The starting design was an antibody Fv directed at a phosphocarrier protein from Gammaproteobacteria. It sat with VH CDR3 against the target's strands, VH CDR1 reaching toward a helical patch, and VL CDR2 beside the target's amino terminus. Its structure was modelled, like every structure here, and each gain, loss or lack of change was estimated by computation rather than measured.

The target sequence was: MNRHSCTLLISNKRGLHARASASLASLAACFPCDIGLGPSPEQLCNAKNILEVMMLAASPGTELHLCAEGEQAAEAVSALQQLVNDRFNEDQDSPTKP

The starting Fv was: VH: QVQLQESGPGLVAPSQSLSITCTVSGFLLNSYRMNWVRQPPGKGLEWLGMISEDGSTLYNSALKSRLSISKDNSKSQVFLKMNSLHTDDTARYYCARRVLISRLYWGQGTTVTVSS VL: DIVLTQSPASLSASVGETVTITCRASGNIDDELAWYQQKQGKSPQLLVYYADELMDGVPSRFSGSGSGTQYSLKINSLQPDDFGSYYCQHYYTDILTFGGGTKLEIK

The predicted pose of the binder on its target:
Amino acid sequence: MNRHSCTLLISNKRGLHARASASLASLAACFPCDIGLGPSPEQLCNAKNILEVMMLAASPGTELHLCAEGEQAAEAVSALQQLVNDRFNEDQDSPTKP
Amino acid sequence: QVQLQESGPGLVAPSQSLSITCTVSGFLLNSYRMNWVRQPPGKGLEWLGMISEDGSTLYNSALKSRLSISKDNSKSQVFLKMNSLHTDDTARYYCARRVLISRLYWGQGTTVTVSS
Amino acid sequence: DIVLTQSPASLSASVGETVTITCRASGNIDDELAWYQQKQGKSPQLLVYYADELMDGVPSRFSGSGSGTQYSLKINSLQPDDFGSYYCQHYYTDILTFGGGTKLEIK
């Protein structure tokens, strides 16, 4: 059984807006484990649900708890932490390509 | 700000039916598994059943014949119904949200007394 | 359904003592066991999950252990705030069974 957690610092300029939230939820959905995200261990949302992630309304500077339980939990935490540390690839000026 | 609030009848006579409503806010009900648990005065916790995201249900096998759990996603409400009440059904009734395999987030509970 | 047998049902202890509460499962639950603390008049609070993992903010004097069908919660150097009821609970299946509880009283 795998169980892993970390603290994420939201540092991209726009925070958890629609595109960032969709990126996070889509990446979380790649993993078979349950994944929770929220302001405290008692206040976790389903990280695989775009609307739930958007409802956190996390601005830049917000710290969030990320918890994963189940198969590939360590990999899920590492991947999601990297996405957040890379600021959702927004600060690289890599626009959506058709 | 996740909130779960149970409301029920307070006092009910034996042989009647119990209906309790759990009203939630701060989350989308269709994204979570919702559970009911009760606790008789001075006694332990007893899991009653759950309703999944898609509306499927699972019940405590000892109570299954008397229990019904349903929900209305548009009203953000989960419902517990129990038929054929006994005085032994006197308890505090809780609803709880499940996010991770290991985690329940509890409401405050509502007390129901079954007495003539 | 997996049955959890919790013992003792009640326990009297003094501040500063160490106590151990046990939970036996009727079948293997593969460490998918939680411990809850419940103070009078309040909802249960999760202390330990996966048999030995403490929730954030739980004092280190609490420890969980065990595997397979045998599990325990140990509380070192009891404090006044530790008195209350304790429940084990498994989540190995979607049926969430609780142990019968242990009432820990000051004496």

Numbering runs sequentially along each chain, without an antibody scheme. Binder residues carry a VH or VL label, and the parent means the best design up to that point.

We began with VH p.Leu100Gly, removing a CDR3 side chain that lay against target Asp34, Ile35, Leu44, Cys67 and Glu69. Predicted affinity fell sharply. The mutant could not be placed reliably, probably because glycine left that patch unfilled and loosened the loop.

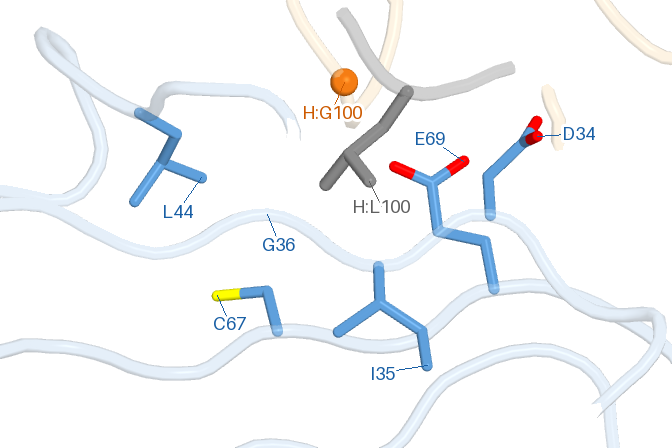
VH p.Leu100Gly is shown near target Asp34, Leu44 and Cys67, with the old side chain gray, the new residue orange and the target blue. Each close-up shows one of several predicted models, with close polar atoms joined by dashes; the text follows the consensus of the predictions, so the two can differ.

VH p.Ser102Val replaced a serine that hydrogen-bonded to target Glu69 through both backbone and side chain. Predicted binding was reduced, and the pose became uncertain. Valine has no hydroxyl to offer a carboxylate, which may explain the loss.

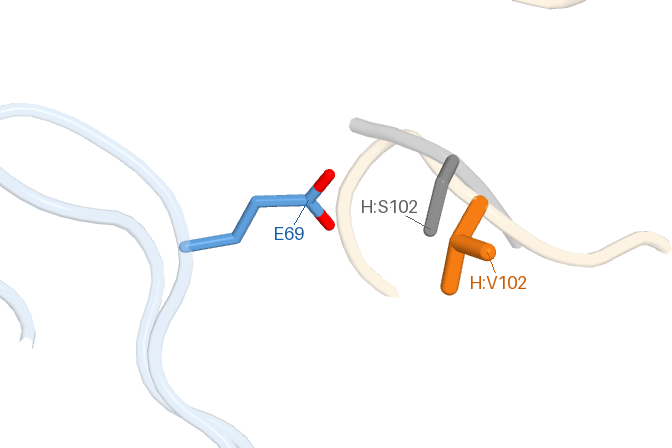
VH p.Ser102Val is shown beside target Glu69.

The next mutant combined VH p.Leu100Ser, at that same strand patch, with VL p.Tyr50Leu, whose ring had rested on target Met1, Arg3 and Glu69. Predicted affinity dropped steeply, with no dependable pose. Both mutations plausibly cost packing, but their shares could not be separated.

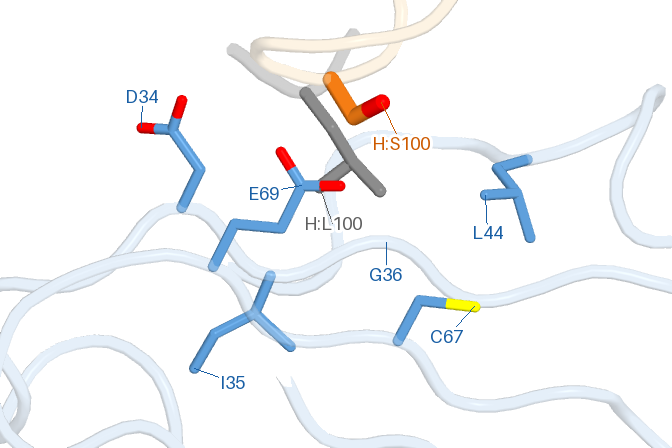
VH p.Leu100Ser is overlaid on the parent's pose near target Asp34, Leu44 and Cys67.

VL p.Tyr50Asp changed that ring alone. Predicted binding was reduced, and no convincing complex emerged. Aspartate gave up the broad aromatic surface and may also have been repelled by target Glu69.

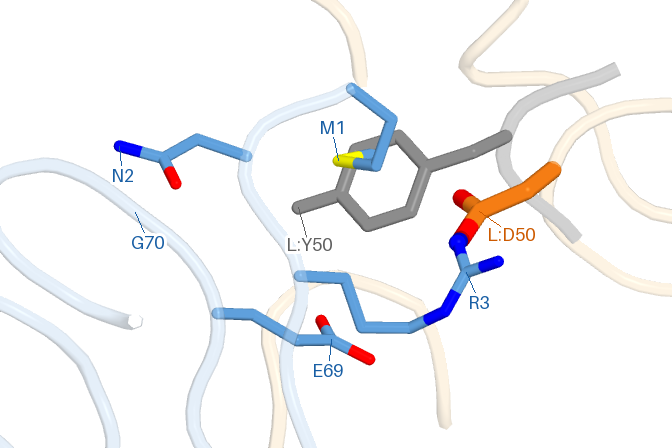
VL p.Tyr50Asp is shown with target Met1, Arg3 and Glu69.

With VH p.Ile101Gln, we came to a residue whose backbone hydrogen-bonded to target Asp34 and Glu69. Predicted affinity rose, and this mutant became the parent. Only the Glu69 bond remained, and VL Asp56 now lay near the like-charged target Glu42, so the contacts did not explain the gain. A polar side chain may simply have suited the acidic surroundings.

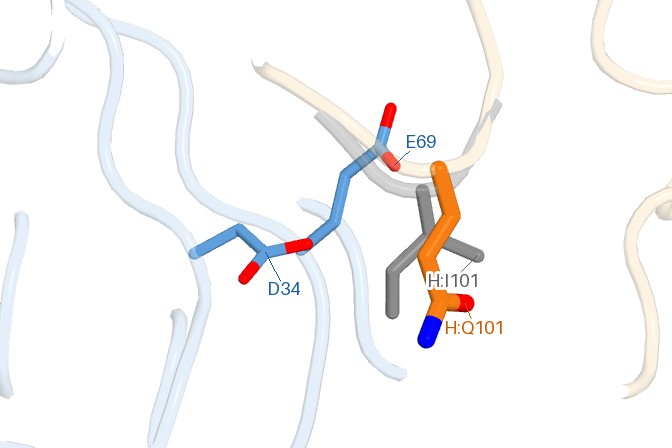
VH p.Ile101Gln is shown with target Asp34 and Glu69.

VH p.Arg97Lys altered a side chain that hydrogen-bonded to the backbone of target Leu44. The result was a large fall in predicted affinity and an unresolved pose. Lysine kept the charge, so arginine's reach and hydrogen-bonding geometry were probably what mattered.

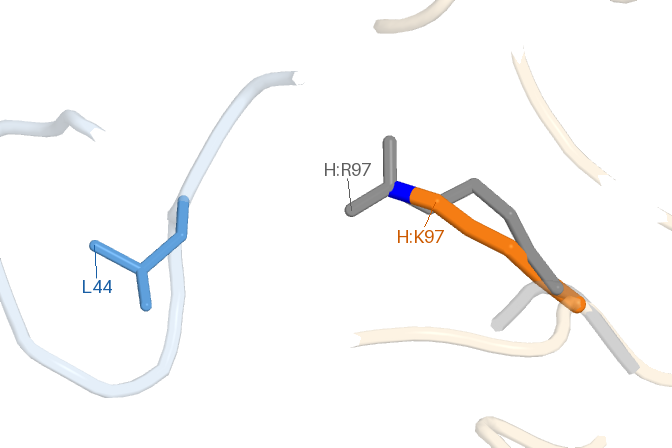
VH p.Arg97Lys is shown beside target Leu44.

In VL p.Glu53Trp, the outgoing glutamate only grazed target Arg3 in the parent. Predicted binding was greatly reduced. No reliable pose was found; perhaps the bulky indole crowded this edge, or the negative charge had helped even at a distance.

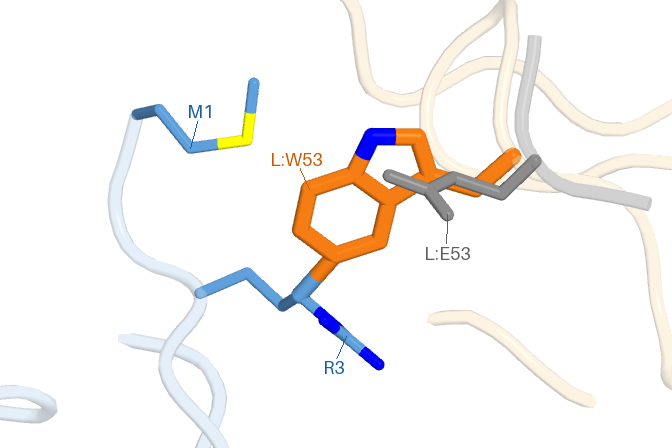
VL p.Glu53Trp is shown with target Met1 and Arg3.

VH p.Arg33Gly removed the CDR1 arginine that formed a salt bridge with target Asp34. Predicted affinity fell a long way, and the placement was unclear. Losing the charge pair was the likely cause, although glycine might also have made the loop more flexible.

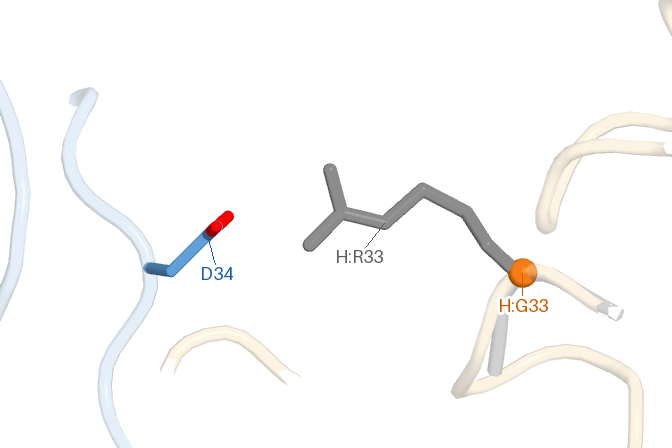
VH p.Arg33Gly is overlaid on the parent's pose beside target Asp34.

VH p.Gln101His and VH p.Ser102Arg together changed neighbors that both hydrogen-bonded to target Glu69. Predicted binding was strongly reduced, without a trustworthy pose. Arginine might seem a natural partner for glutamate, but it may have been too large for the serine's place; the histidine could equally have been responsible.

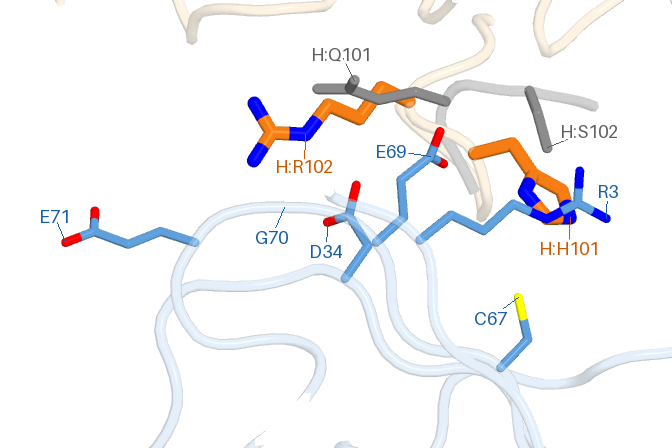
VH p.Gln101His and VH p.Ser102Arg are shown near target Asp34, Cys67 and Glu69.

Another pair was VH p.Leu28Phe and VL p.Tyr91Phe. The leucine lay against target Leu51 and Glu52, with a backbone bond to the latter, while the tyrosine had no lasting target contact. Predicted binding was improved, and both mutations were carried forward. VH Phe28 kept those contacts and also reached target Met55, while VH Gln101 regained its backbone bond to target Asp34. VL Phe91 stayed clear of the target. Fuller coverage of the hydrophobic helical patch was a plausible reason, though this mutant isolated neither change.

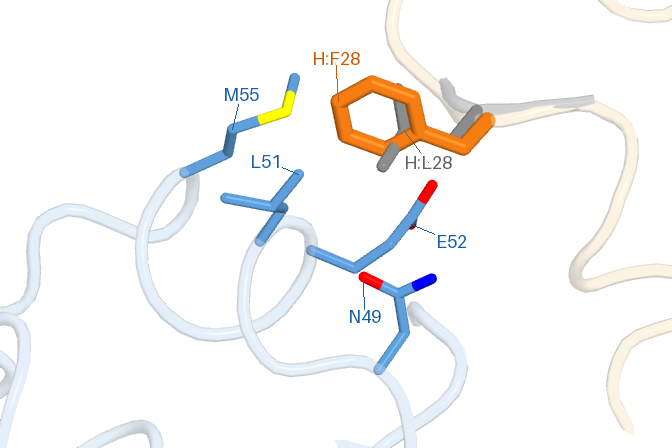
VH p.Leu28Phe is shown with target Leu51, Glu52 and Met55.

VH p.Gln101Val revisited the residue whose backbone now bonded to target Asp34 and Glu69. Predicted affinity fell markedly. Yet valine kept both bonds and added packing against Glu69, so the contacts offered no explanation. Like the original isoleucine, it is nonpolar and beta-branched, which may have suited this loop less than glutamine did.

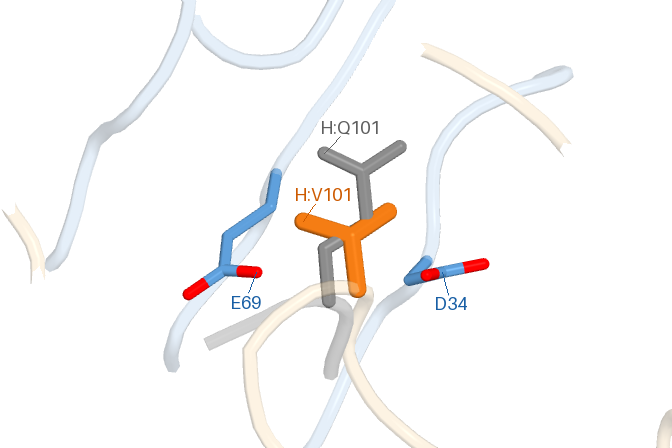
VH p.Gln101Val is shown with target Asp34 and Glu69.

VH p.Leu100His put an imidazole where leucine touched target Asp34, Ile35, Leu44 and Glu69. Predicted binding was much reduced, and the model did not settle on a pose. A flat, polar ring probably fitted this patch less well than an aliphatic side chain.

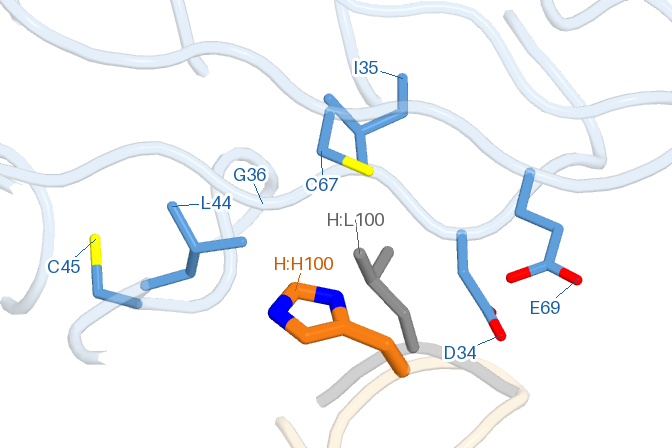
VH p.Leu100His is shown near target Asp34, Ile35, Leu44 and Glu69.

VH p.Tyr32His exchanged a CDR1 ring that lay against target Asn46 and Glu52, hydrogen-bonding to the backbone of the first and the side chain of the second. Predicted affinity rose substantially, giving a new parent. Histidine kept the packing and the Glu52 bond but lost the Asn46 bond. Elsewhere, VH Arg103 gained a salt bridge with target Glu69, and VH Gln101 packed against that glutamate while losing its bond to target Asp34. The smaller ring may have let CDR3 settle more favorably.

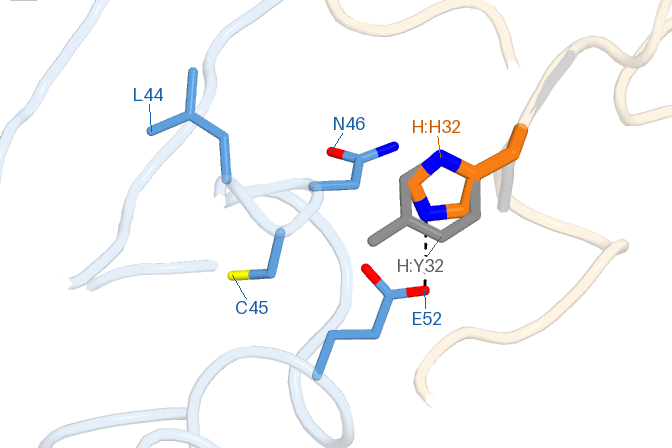
VH p.Tyr32His is shown with target Asn46 and Glu52.

Then came VH p.Val99Ser, at a valine resting on target Leu44. Predicted affinity fell heavily, and the binding mode was left in doubt. A small hydroxyl-bearing side chain was presumably a poor substitute in a nonpolar contact.

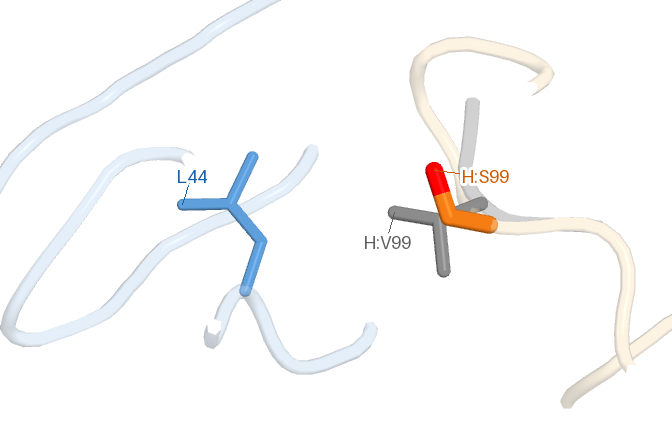
VH p.Val99Ser is shown beside target Leu44.

VH p.His32Arg and VH p.Leu100Asn changed both the ring touching target Asn46 and Glu52 and the leucine on the strand patch. Predicted binding was severely reduced, with no credible pose. The loss matched the other replacements of VH Leu100, so it said little about arginine at VH position 32.

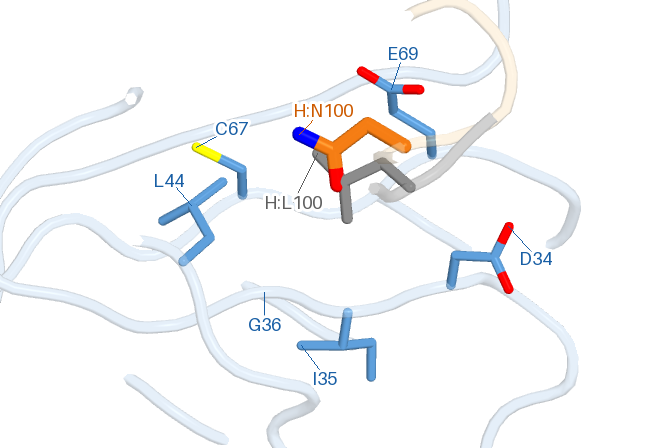
VH p.Leu100Asn is overlaid on the parent's pose near target Asp34, Leu44 and Cys67.

VL p.Phe91Tyr restored the original residue at a position without persistent target contact. Predicted binding was essentially unchanged, and the parent was retained. The tyrosine also stayed off the target, although VL Tyr50 lost a hydrogen bond to target Glu69. This suggested that VH Phe28 had supplied the earlier paired gain, though the background had since changed.

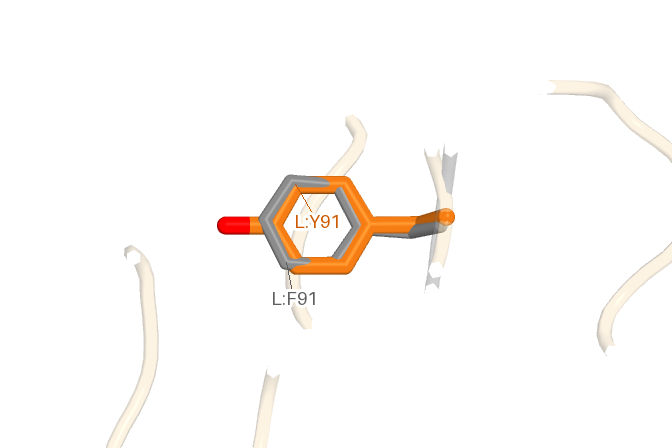
VL p.Phe91Tyr is shown, with no target residue near enough to draw.

VH p.Leu100His was tried again in the current parent, where leucine contacted target Asp34, Ile35, Leu44, Cys67 and Glu69. Once more, predicted affinity fell sharply and the pose was uncertain. The apparent need for leucine's shape and nonpolar surface had survived the CDR1 change.

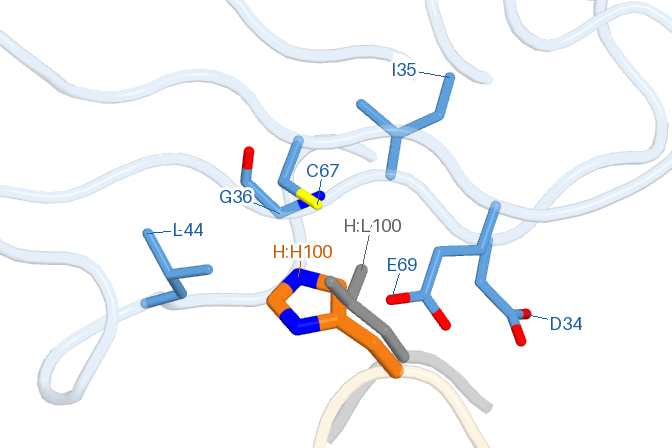
VH p.Leu100His is shown near target Asp34, Leu44, Cys67 and Glu69.

VH p.Arg103Gln neutralized a residue that paired with target Glu69 and hydrogen-bonded to the backbone of target Pro41. Predicted binding was reduced. Glutamine bonded to target Arg3 instead, and VH Val2 and VH Phe27 gained contacts with target Gln43 and Glu52, respectively. However, the bridge from VH Arg33 to target Asp34 disappeared, as did packing by VH Gln101 on target Glu69 and VL Tyr50 on target Arg3. The new contacts apparently could not make up for the lost charge pairs.

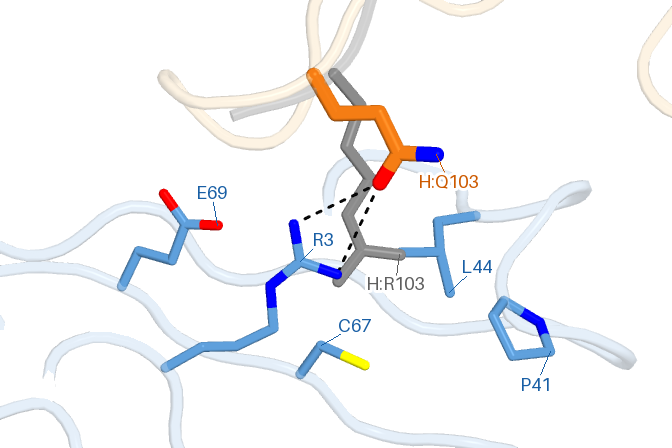
VH p.Arg103Gln is shown with target Arg3, Pro41 and Glu69.

The best design overall therefore carried VH p.Leu28Phe, VH p.Tyr32His, VH p.Ile101Gln and VL p.Tyr91Phe. Its predicted binding was greatly improved over the start, and its interface was modelled with confidence.

Its sequence was: VH: QVQLQESGPGLVAPSQSLSITCTVSGFFLNSHRMNWVRQPPGKGLEWLGMISEDGSTLYNSALKSRLSISKDNSKSQVFLKMNSLHTDDTARYYCARRVLQSRLYWGQGTTVTVSS VL: DIVLTQSPASLSASVGETVTITCRASGNIDDELAWYQQKQGKSPQLLVYYADELMDGVPSRFSGSGSGTQYSLKINSLQPDDFGSYYCQHFYTDILTFGGGTKLEIK

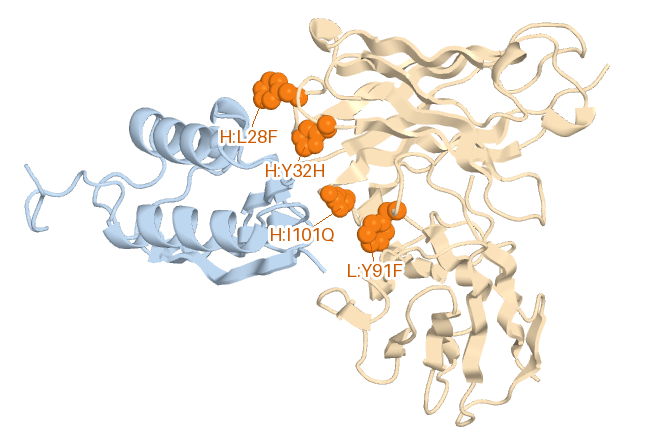
The final complex is shown with the target pale blue, the binder pale orange and the mutated side chains as orange spheres.

So what did this target want? The predictions favored a nonpolar center, with VH Val99 and VH Leu100 covering target Leu44 and its neighboring strands. Around it they favored arginines: VH Arg33 for target Asp34, VH Arg97 for the target Leu44 backbone, and VH Arg103 for target Glu69. That glutamate was also well served by a small hydroxyl at VH 102 and glutamine at VH 101. Toward the helical patch, the preference was for histidine at VH 32 beside target Glu52, and probably phenylalanine at VH 28 over target Leu51 and Met55. VL Tyr50 and VL Glu53 suited the edge around target Arg3, while VL 91 accepted either ring tried. The predictions argued against small or polar replacements in the center, beta-branched residues at VH 101 and 102, a bulky ring at VL 53, and giving up those arginines, even for lysine at VH 97.